A lysine on one strand of the chemotaxis protein CheW offers a partner both a long side chain to pack against and a backbone available for hydrogen bonding. The target here is CheW from unclassified Chloroflexota, possibly a single domain of it, and the binder is a helical minibinder of 86 residues. Every structure and outcome below reflects a computed view of the interface, and none is a laboratory measurement.

Target sequence: MEDQLVVFDLANEHYGLDIAAVEGIIKMQAITAVPRAPTFVEGVTNLRGKVLPVIDLRKRFGLPSNETTKDTRIVVVEMGGATVGIVVDGVSEVLRVNRDVIEPPSPIVTTVDSSFIRGIANLTERLVILLDLGKVLNTQEKVELRSLPVAG

Starting binder: QSFRFLFGLSSEVLKEVVDEAAEILREGGEFGAEMRAILAGLQVIAEKGQRDEFEDLEEEYEDSDDLEIVFEMLKIVYLRLKRRQQ

Backbone model:
Amino acid sequence: MEDQLVVFDLANEHYGLDIAAVEGIIKMQAITAVPRAPTFVEGVTNLRGKVLPVIDLRKRFGLPSNETTKDTRIVVVEMGGATVGIVVDGVSEVLRVNRDVIEPPSPIVTTVDSSFIRGIANLTERLVILLDLGKVLNTQEKVELRSLPVAG
Amino acid sequence: QSFRFLFGLSSEVLKEVVDEAAEILREGGEFGAEMRAILAGLQVIAEKGQRDEFEDLEEEYEDSDDLEIVFEMLKIVYLRLKRRQQ
Repeated sequence: MEDQLVVFDLANEHYGLDIAAVEGIIKMQAITAVPRAPTFVEGVTNLRGKVLPVIDLRKRFGLPSNETTKDTRIVVVEMGGATVGIVVDGVSEVLRVNRDVIEPPSPIVTTVDSSFIRGIANLTERLVILLDLGKVLNTQEKVELRSLPVAG
Repeated sequence: QSFRFLFGLSSEVLKEVVDEAAEILREGGEFGAEMRAILAGLQVIAEKGQRDEFEDLEEEYEDSDDLEIVFEMLKIVYLRLKRRQQ
């Protein structure tokens, strides 16, 4: 029984998402700020003619924000019934992991609030923090995300 | 170069080709950040079965040396699979 994880970097730590939640990975592109958007919303961008809200998890998690580089990517995900982009510092790989290596979150191991975390994949060379996208935003924040403007 | 040679594969074989190419390139050593992003993107597309998105990725990386290396590896893996069917 294996999970496939899209592994990416935020603030020099490795994070993962179930591949089933990932719709795509695109290069960083210009993000248009939205006046009065919730603080977790970086703005919007155009993805193949559709408006894509963009979230900065570094701000959501209280992590340092790195400047955009050539390795910066937007991971497109389904979150709470909406398609959103997540800015990440880089994408490492799609990794197959046995569910047996996934451990409960530990405050000693991670700096991110354990309520956002599905588990930790404890691999020989590194730890991968598995996010639970269903818990990253609370109910109010999910409503706010779905209420953002849609470009015509 | 074009991903169109992959369009005739079953979903299972397509995932196998993309996954094997990614594994070979990972084991090959100098596996840069752009190549990692290209391969992860291909694996997501193969998993979802949304083959028209291969062309979007192809356009996004059209001038990339890393994309050319990925094309070459995909062709090698594809031809190995055809040979085994003989």

In the starting model, the binder's third helix meets that lysine, target Lys27. Its second helix runs from target Asp71 and Arg73, past Ser92 to Val94, to Ile19 and Ala20, while its first helix forms salt bridges with target Glu93 and Arg96. All substitutions are in the binder. Each mutant is built on and compared with the current lead, initially the starting design.

## Tryptophan at 44

With p.Val44Trp, predicted binding drops sharply. Binder Val44, in the second helix, rests against target Ile19, Val22 and Glu23, whereas the mutant cannot be placed on the target with confidence. A plausible inference is that the indole ring is too large for this space.

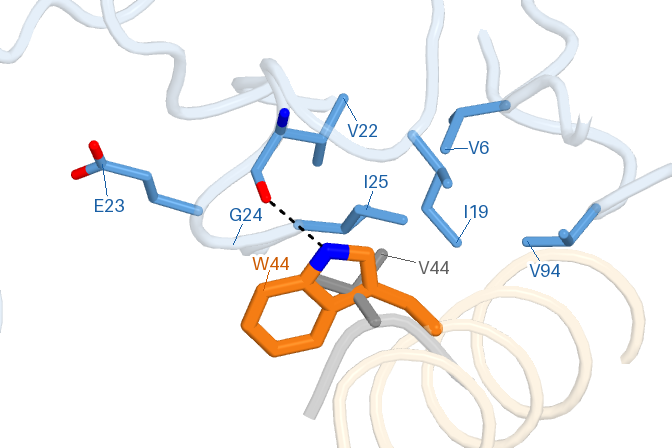
The p.Val44Trp site near target Ile19, Val22 and Glu23, with the old side chain gray, the new one orange and target residues blue. The close-ups each come from a single predicted structure, whose polar contacts are dashed; the text goes by what most predictions agree on, which may be fewer bonds.

## Serine at 36

The binder carrying p.Arg36Ser is predicted to match the current lead. Like the arginine, the serine packs against target Ser92 and hydrogen bonds to its backbone, which suggests that this second-helix position needs neither length nor charge. The lead is unchanged.

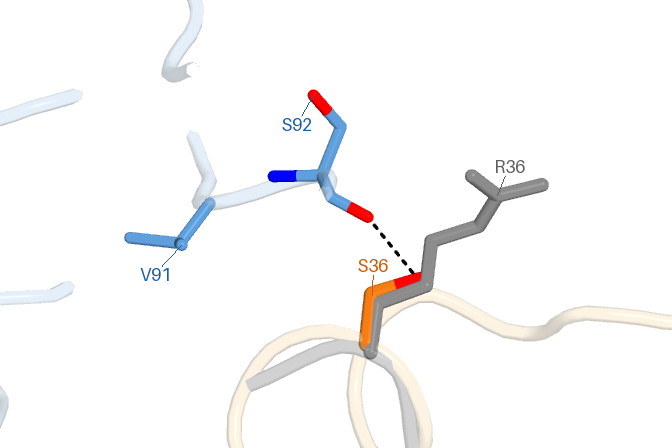
The p.Arg36Ser substitution beside target Val91 and Ser92.

## Arginine at 53

The p.Glu53Arg mutant is likely a better binder, according to the model, and becomes the current lead. Glu53, in the third helix, only grazes target Glu23 and Arg48. The new arginine packs against target Arg48 despite their shared charge, and binder Lys48 gains packing with target Glu23. Arginines can stack their flat guanidinium groups, so the added contact may outweigh the repulsion.

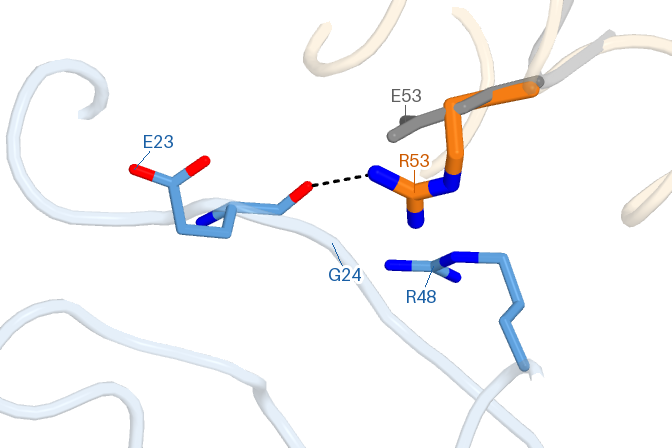
The p.Glu53Arg substitution with target Glu23, Gly24 and Arg48.

## Asparagine at 41

Between p.Gly41Asn and the current lead, the predicted advantage lies with the lead. Gly41, in the second helix, scarcely reaches target Ile25, whereas asparagine packs on it and hydrogen bonds to its backbone. Although other polar contacts also appear, binder Ala40, Lys48 and Arg53 lose their packing on target Glu93, Glu23 and Arg48, respectively. The added side chain may wedge the helix out of position.

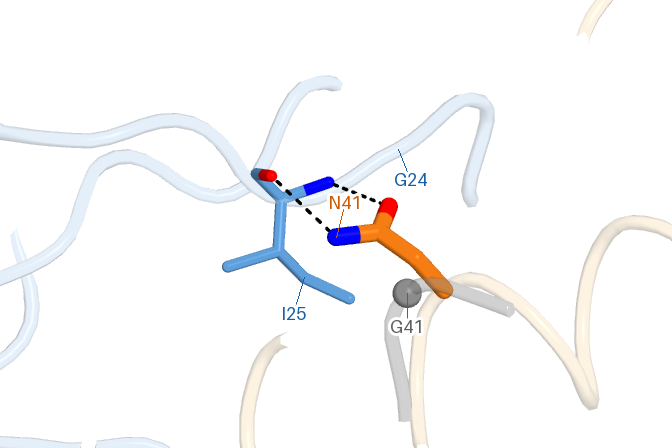
The p.Gly41Asn substitution next to target Gly24 and Ile25.

## Tyrosine at 48

On introducing p.Lys48Tyr, modelled binding falls. Binder Lys48, at the end of the second helix, hydrogen bonds to the backbone of target Ala20 and both packs and forms a salt bridge with target Glu23. Tyrosine keeps only the packing, suggesting that the lysine's charged amine is what suits this acidic spot.

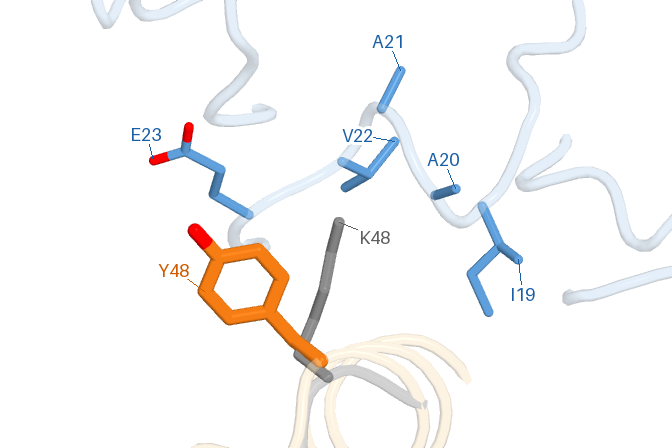
The p.Lys48Tyr substitution beside target Ala20 and Glu23.

## Isoleucine at 60

Carrying p.Glu60Ile, the binder is predicted to underperform the current lead by a wide margin. Glu60, in the third helix, packs on target Ile26 and Lys27 and makes hydrogen bonds with Lys27 that involve the backbone of each partner. Isoleucine preserves the packing but not the bonds, and the salt bridge from binder Arg26 to target Glu93 also disappears. Hydrophobic contact seems a poor replacement for polar pairing here.

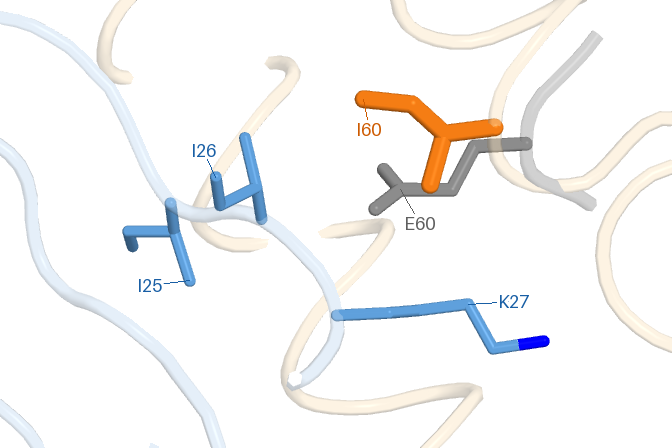
The p.Glu60Ile substitution against target Ile25, Ile26 and Lys27.

## Tryptophan at 61

The model rates p.Tyr61Trp a much poorer binder than the current lead. Tyr61, in the third helix, lies against target Lys27 and hydrogen bonds to target Arg73. Tryptophan packs on both but loses the bond, and binder Ala40, Lys48 and Arg53 lose packing contacts. The missing hydroxyl and the larger ring may each contribute.

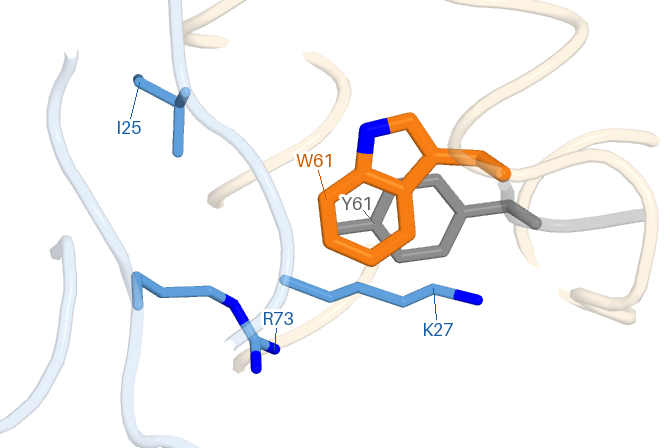
The p.Tyr61Trp substitution among target Ile25, Lys27 and Arg73.

## Positions 36 and 43

Comparing p.Arg36Thr plus p.Gln43Phe with the current lead, the prediction strongly favors the lead. Threonine extends the contact with target Ser92 to Val91 and Glu93, and phenylalanine packs on target Val94 as glutamine does. However, binder Arg26 loses its salt bridge to target Glu93, and Ala40 its packing there. The pair may disturb how the second helix sits, but neither substitution can be singled out.

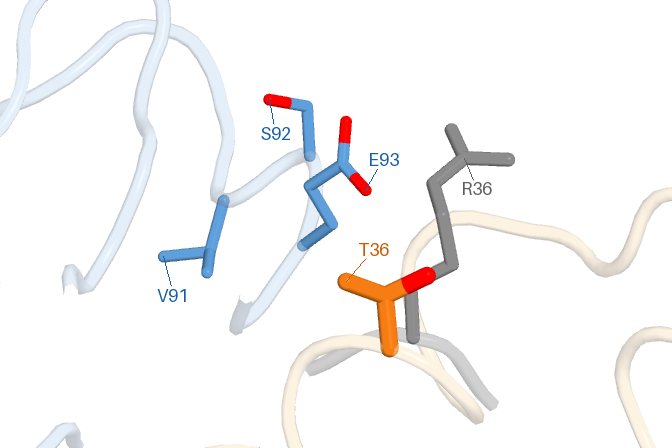
The p.Arg36Thr substitution along target Val91, Ser92 and Glu93.

## Positions 19, 47 and 79

With p.Asp19Arg, p.Glu47Tyr and p.Leu79Glu together, predicted binding rises, and all three pass into the current lead. Tyr47, in the second helix, covers target Ala20 as well as the Ile19 that glutamate touches, and an aromatic ring plausibly suits this nonpolar patch. Binder Arg19, in the first helix, trades a salt bridge with target Arg96 for packing against it, like charges notwithstanding. Position 79, in the fourth helix, has no stable target contact before or after. The credit cannot be divided among them.

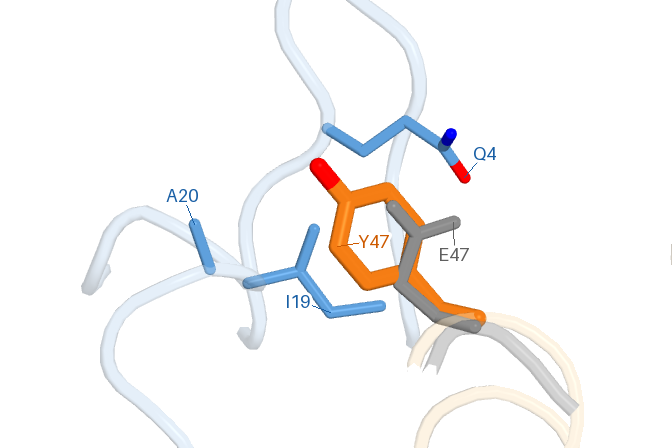
The p.Glu47Tyr substitution with target Gln4, Ile19 and Ala20.

## Positions 48, 53 and 60

The mutant combining p.Lys48Arg, p.Arg53Ile and p.Glu60Ile is predicted to fall far short of the current lead. At binder position 48, arginine keeps the charge and packing but loses the bond to target Ala20 and the salt bridge to Glu23. Ile53 hardly reaches target Arg48, and Ile60 again lacks the hydrogen bonds to target Lys27. Since p.Glu60Ile is very costly alone, it could account for much of the decline.

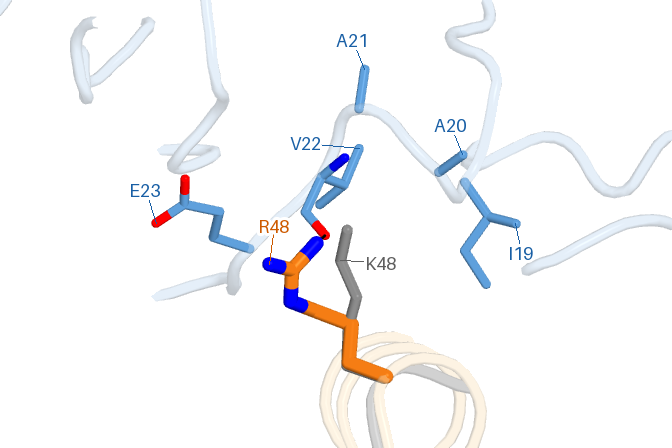
The p.Lys48Arg substitution near target Ala20 and Glu23.

## Positions 34 and 46

Together, p.Glu34Asp and p.Ala46Gly give what is likely, in the model, a far poorer binder. Both lie in the second helix. Asp34 forms a salt bridge with target Arg73, which glutamate only brushes, and position 46 has no lasting target contact in either form. Yet binder Ala40 leaves target Glu93, and the backbone of Glu60 loses its bond to target Lys27. Glycine and aspartate both tend to weaken helices, which might offset the new ion pair.

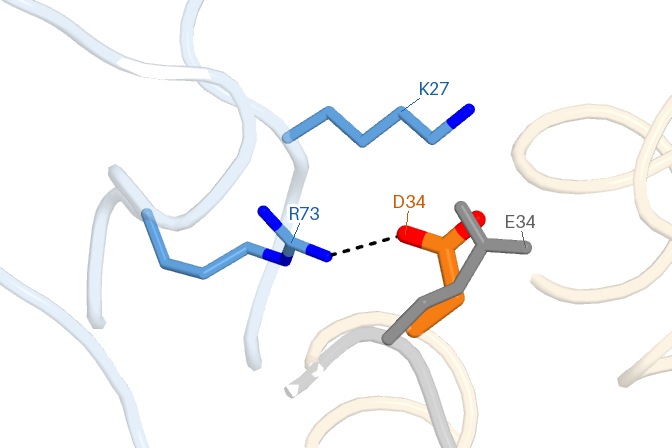
The p.Glu34Asp substitution facing target Lys27 and Arg73.

## Positions 33 and 47

For p.Ala33Ile with p.Tyr47Ile against the current lead, the computed advantage goes heavily to the lead. Ile33, in the second helix, packs on target Asp71 as alanine does, while Ile47 retains target Ile19 but gives up Ala20. Reduced coverage of that patch, or branched bulk beside an aspartate, could be responsible; the mutant does not separate them.

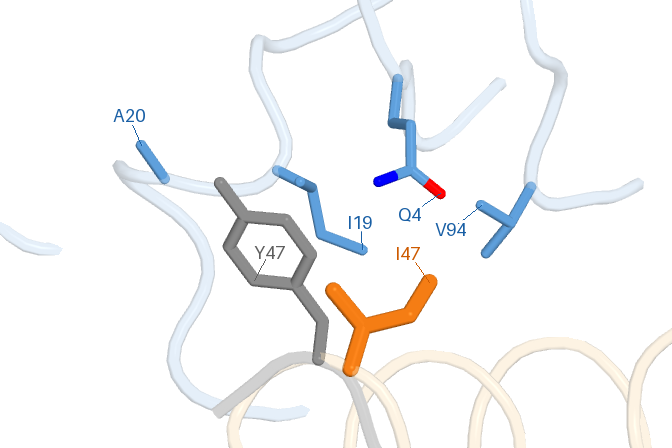
The p.Tyr47Ile substitution near target Ile19, Ala20 and Val94.

## Positions 34, 48 and 61

When p.Glu34Val, p.Lys48Met and p.Tyr61Phe are combined, predicted binding drops steeply. No reliable arrangement of the complex emerges, so the new contacts are unknown. The substitutions remove a carboxylate near target Arg73, the amine that engages target Ala20 and Glu23, and the hydroxyl available to bond with Arg73. Stripping polar groups from both ends of the interface may leave too little to orient the binder.

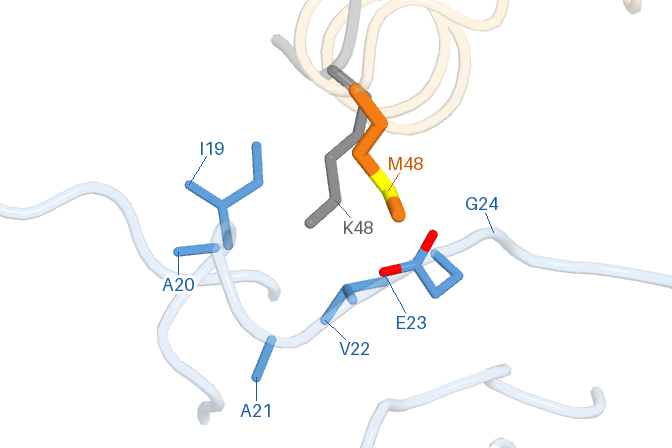
The p.Lys48Met substitution, laid onto the current lead's pose, near target Ala20 and Glu23.

## Isoleucine at 43

A binder bearing p.Gln43Ile is expected to perform about as well as the current lead. Both side chains pack on target Val94, and binder Arg19 picks up a hydrogen bond to target Gln4. A more hydrophobic residue apparently adds little here, and Gln43 is retained.

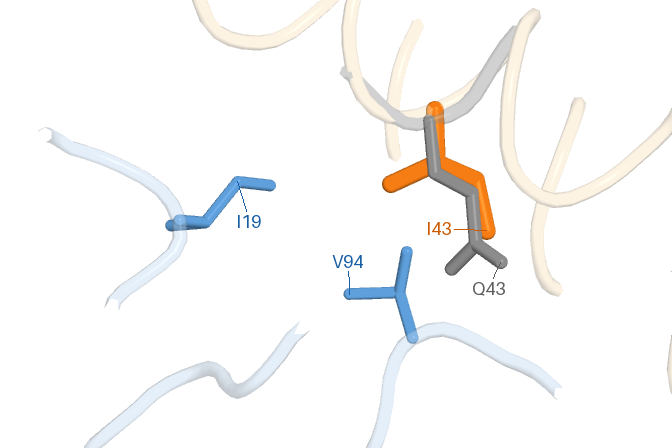
The p.Gln43Ile substitution with target Ile19 and Val94.

## Positions 48 and 50

The pair p.Lys48Ala and p.Gln50Met yields a likely poorer binder, by prediction. Alanine loses the lysine's contacts with target Ala20 and Glu23, while loop position 50 only skims Glu23 as either residue. Loss of the lysine is the more probable cause, in keeping with the tyrosine mutant at that position.

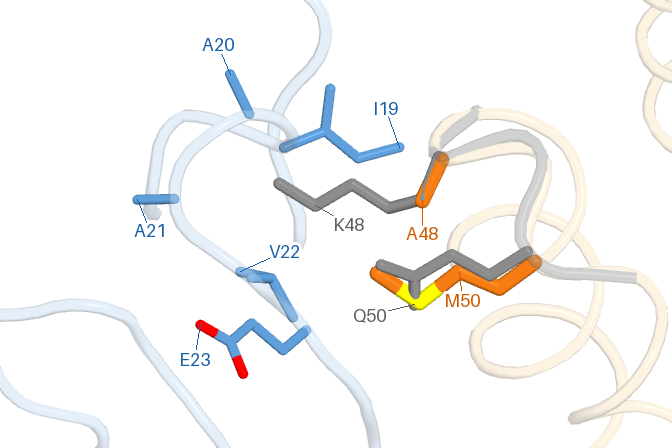
The p.Lys48Ala and p.Gln50Met substitutions near target Ala20 and Glu23.

## Positions 1 and 15

Between p.Gln1Ser plus p.Lys15Gln and the current lead, the predicted advantage goes to the mutant, which becomes the lead. The terminal residue has no persistent target contact in either form. Gln15, in the first helix, lightly touches target Gln4, where lysine makes no consistent contact. These small differences do not explain the gain.

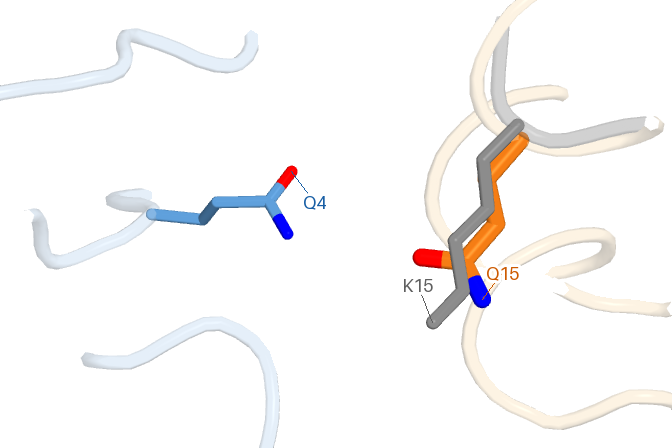
The p.Lys15Gln substitution near target Gln4.

## Positions 47 and 56

With p.Tyr47Met and p.Asp56Lys, modelled binding falls markedly. Methionine, like isoleucine before it, holds target Ile19 but not Ala20. In the third helix, Lys56 loses the aspartate's marginal contact with target Arg48 and brings positive charge to an already basic region. Either change could contribute.

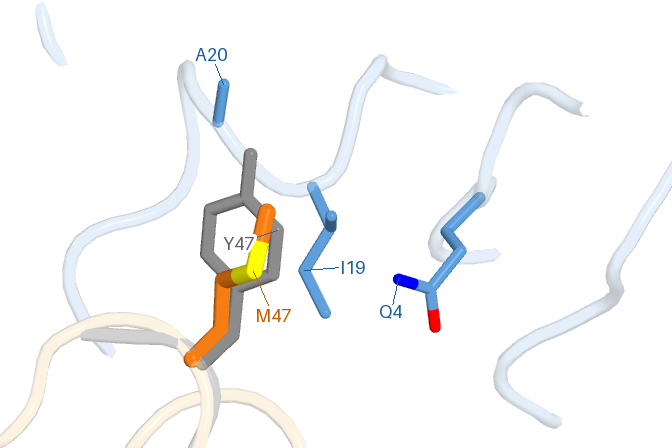
The p.Tyr47Met substitution with target Gln4, Ile19 and Ala20.

## Isoleucine at 44

The p.Val44Ile mutant is predicted to match the current lead, which is kept. Isoleucine preserves the packing on target Ile19 and Val22 and extends it to Val6, Gly24 and Ile25. Taken with the tryptophan mutant, this suggests room for an extra methylene, without evident benefit, but not for a large ring.

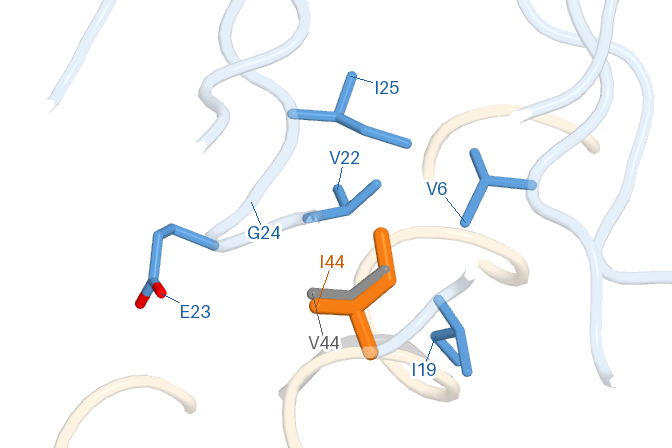
The p.Val44Ile substitution among target Val6, Ile19, Val22, Gly24 and Ile25.

## The resulting design and its site

The best design overall carries p.Gln1Ser, p.Lys15Gln, p.Asp19Arg, p.Glu47Tyr, p.Glu53Arg and p.Leu79Glu. It is predicted to bind far better than the starting design, with a confidently modelled interface.

Final binder: SSFRFLFGLSSEVLQEVVREAAEILREGGEFGAEMRAILAGLQVIAYKGQRDRFEDLEEEYEDSDDLEIVFEMLKIVYERLKRRQQ

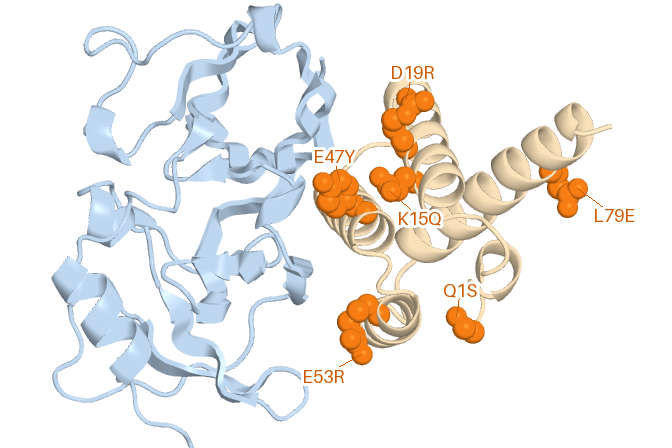
The whole final complex, with the target pale blue, the binder pale orange and side chains that differ from the start as orange spheres.

The predictions favor polar anchors around a closely fitted nonpolar contact. On the binder, Glu60 hydrogen bonds with target Lys27, Tyr61 with target Arg73, and Lys48 bridges target Glu23 and the Ala20 backbone. Position 44 suits valine or isoleucine against target Ile19 and Val22. Arginine is favored at binder position 53, against target Arg48, and Tyr47 appears useful over target Ile19 and Ala20, although it is never varied alone. Position 36 tolerates arginine or serine, and position 43 glutamine or isoleucine.

The models disfavor exchanging the polar anchors for hydrophobic residues, placing tryptophan at 44 or 61, and replacing Gly41 with asparagine. They also caution against judging a substitution by its new contacts alone. Several mutants that add contacts while dislodging binder Ala40 or Arg26 from target Glu93 are predicted to bind less well, so this target appears to favor side chains that fit without disturbing the rest of the interface.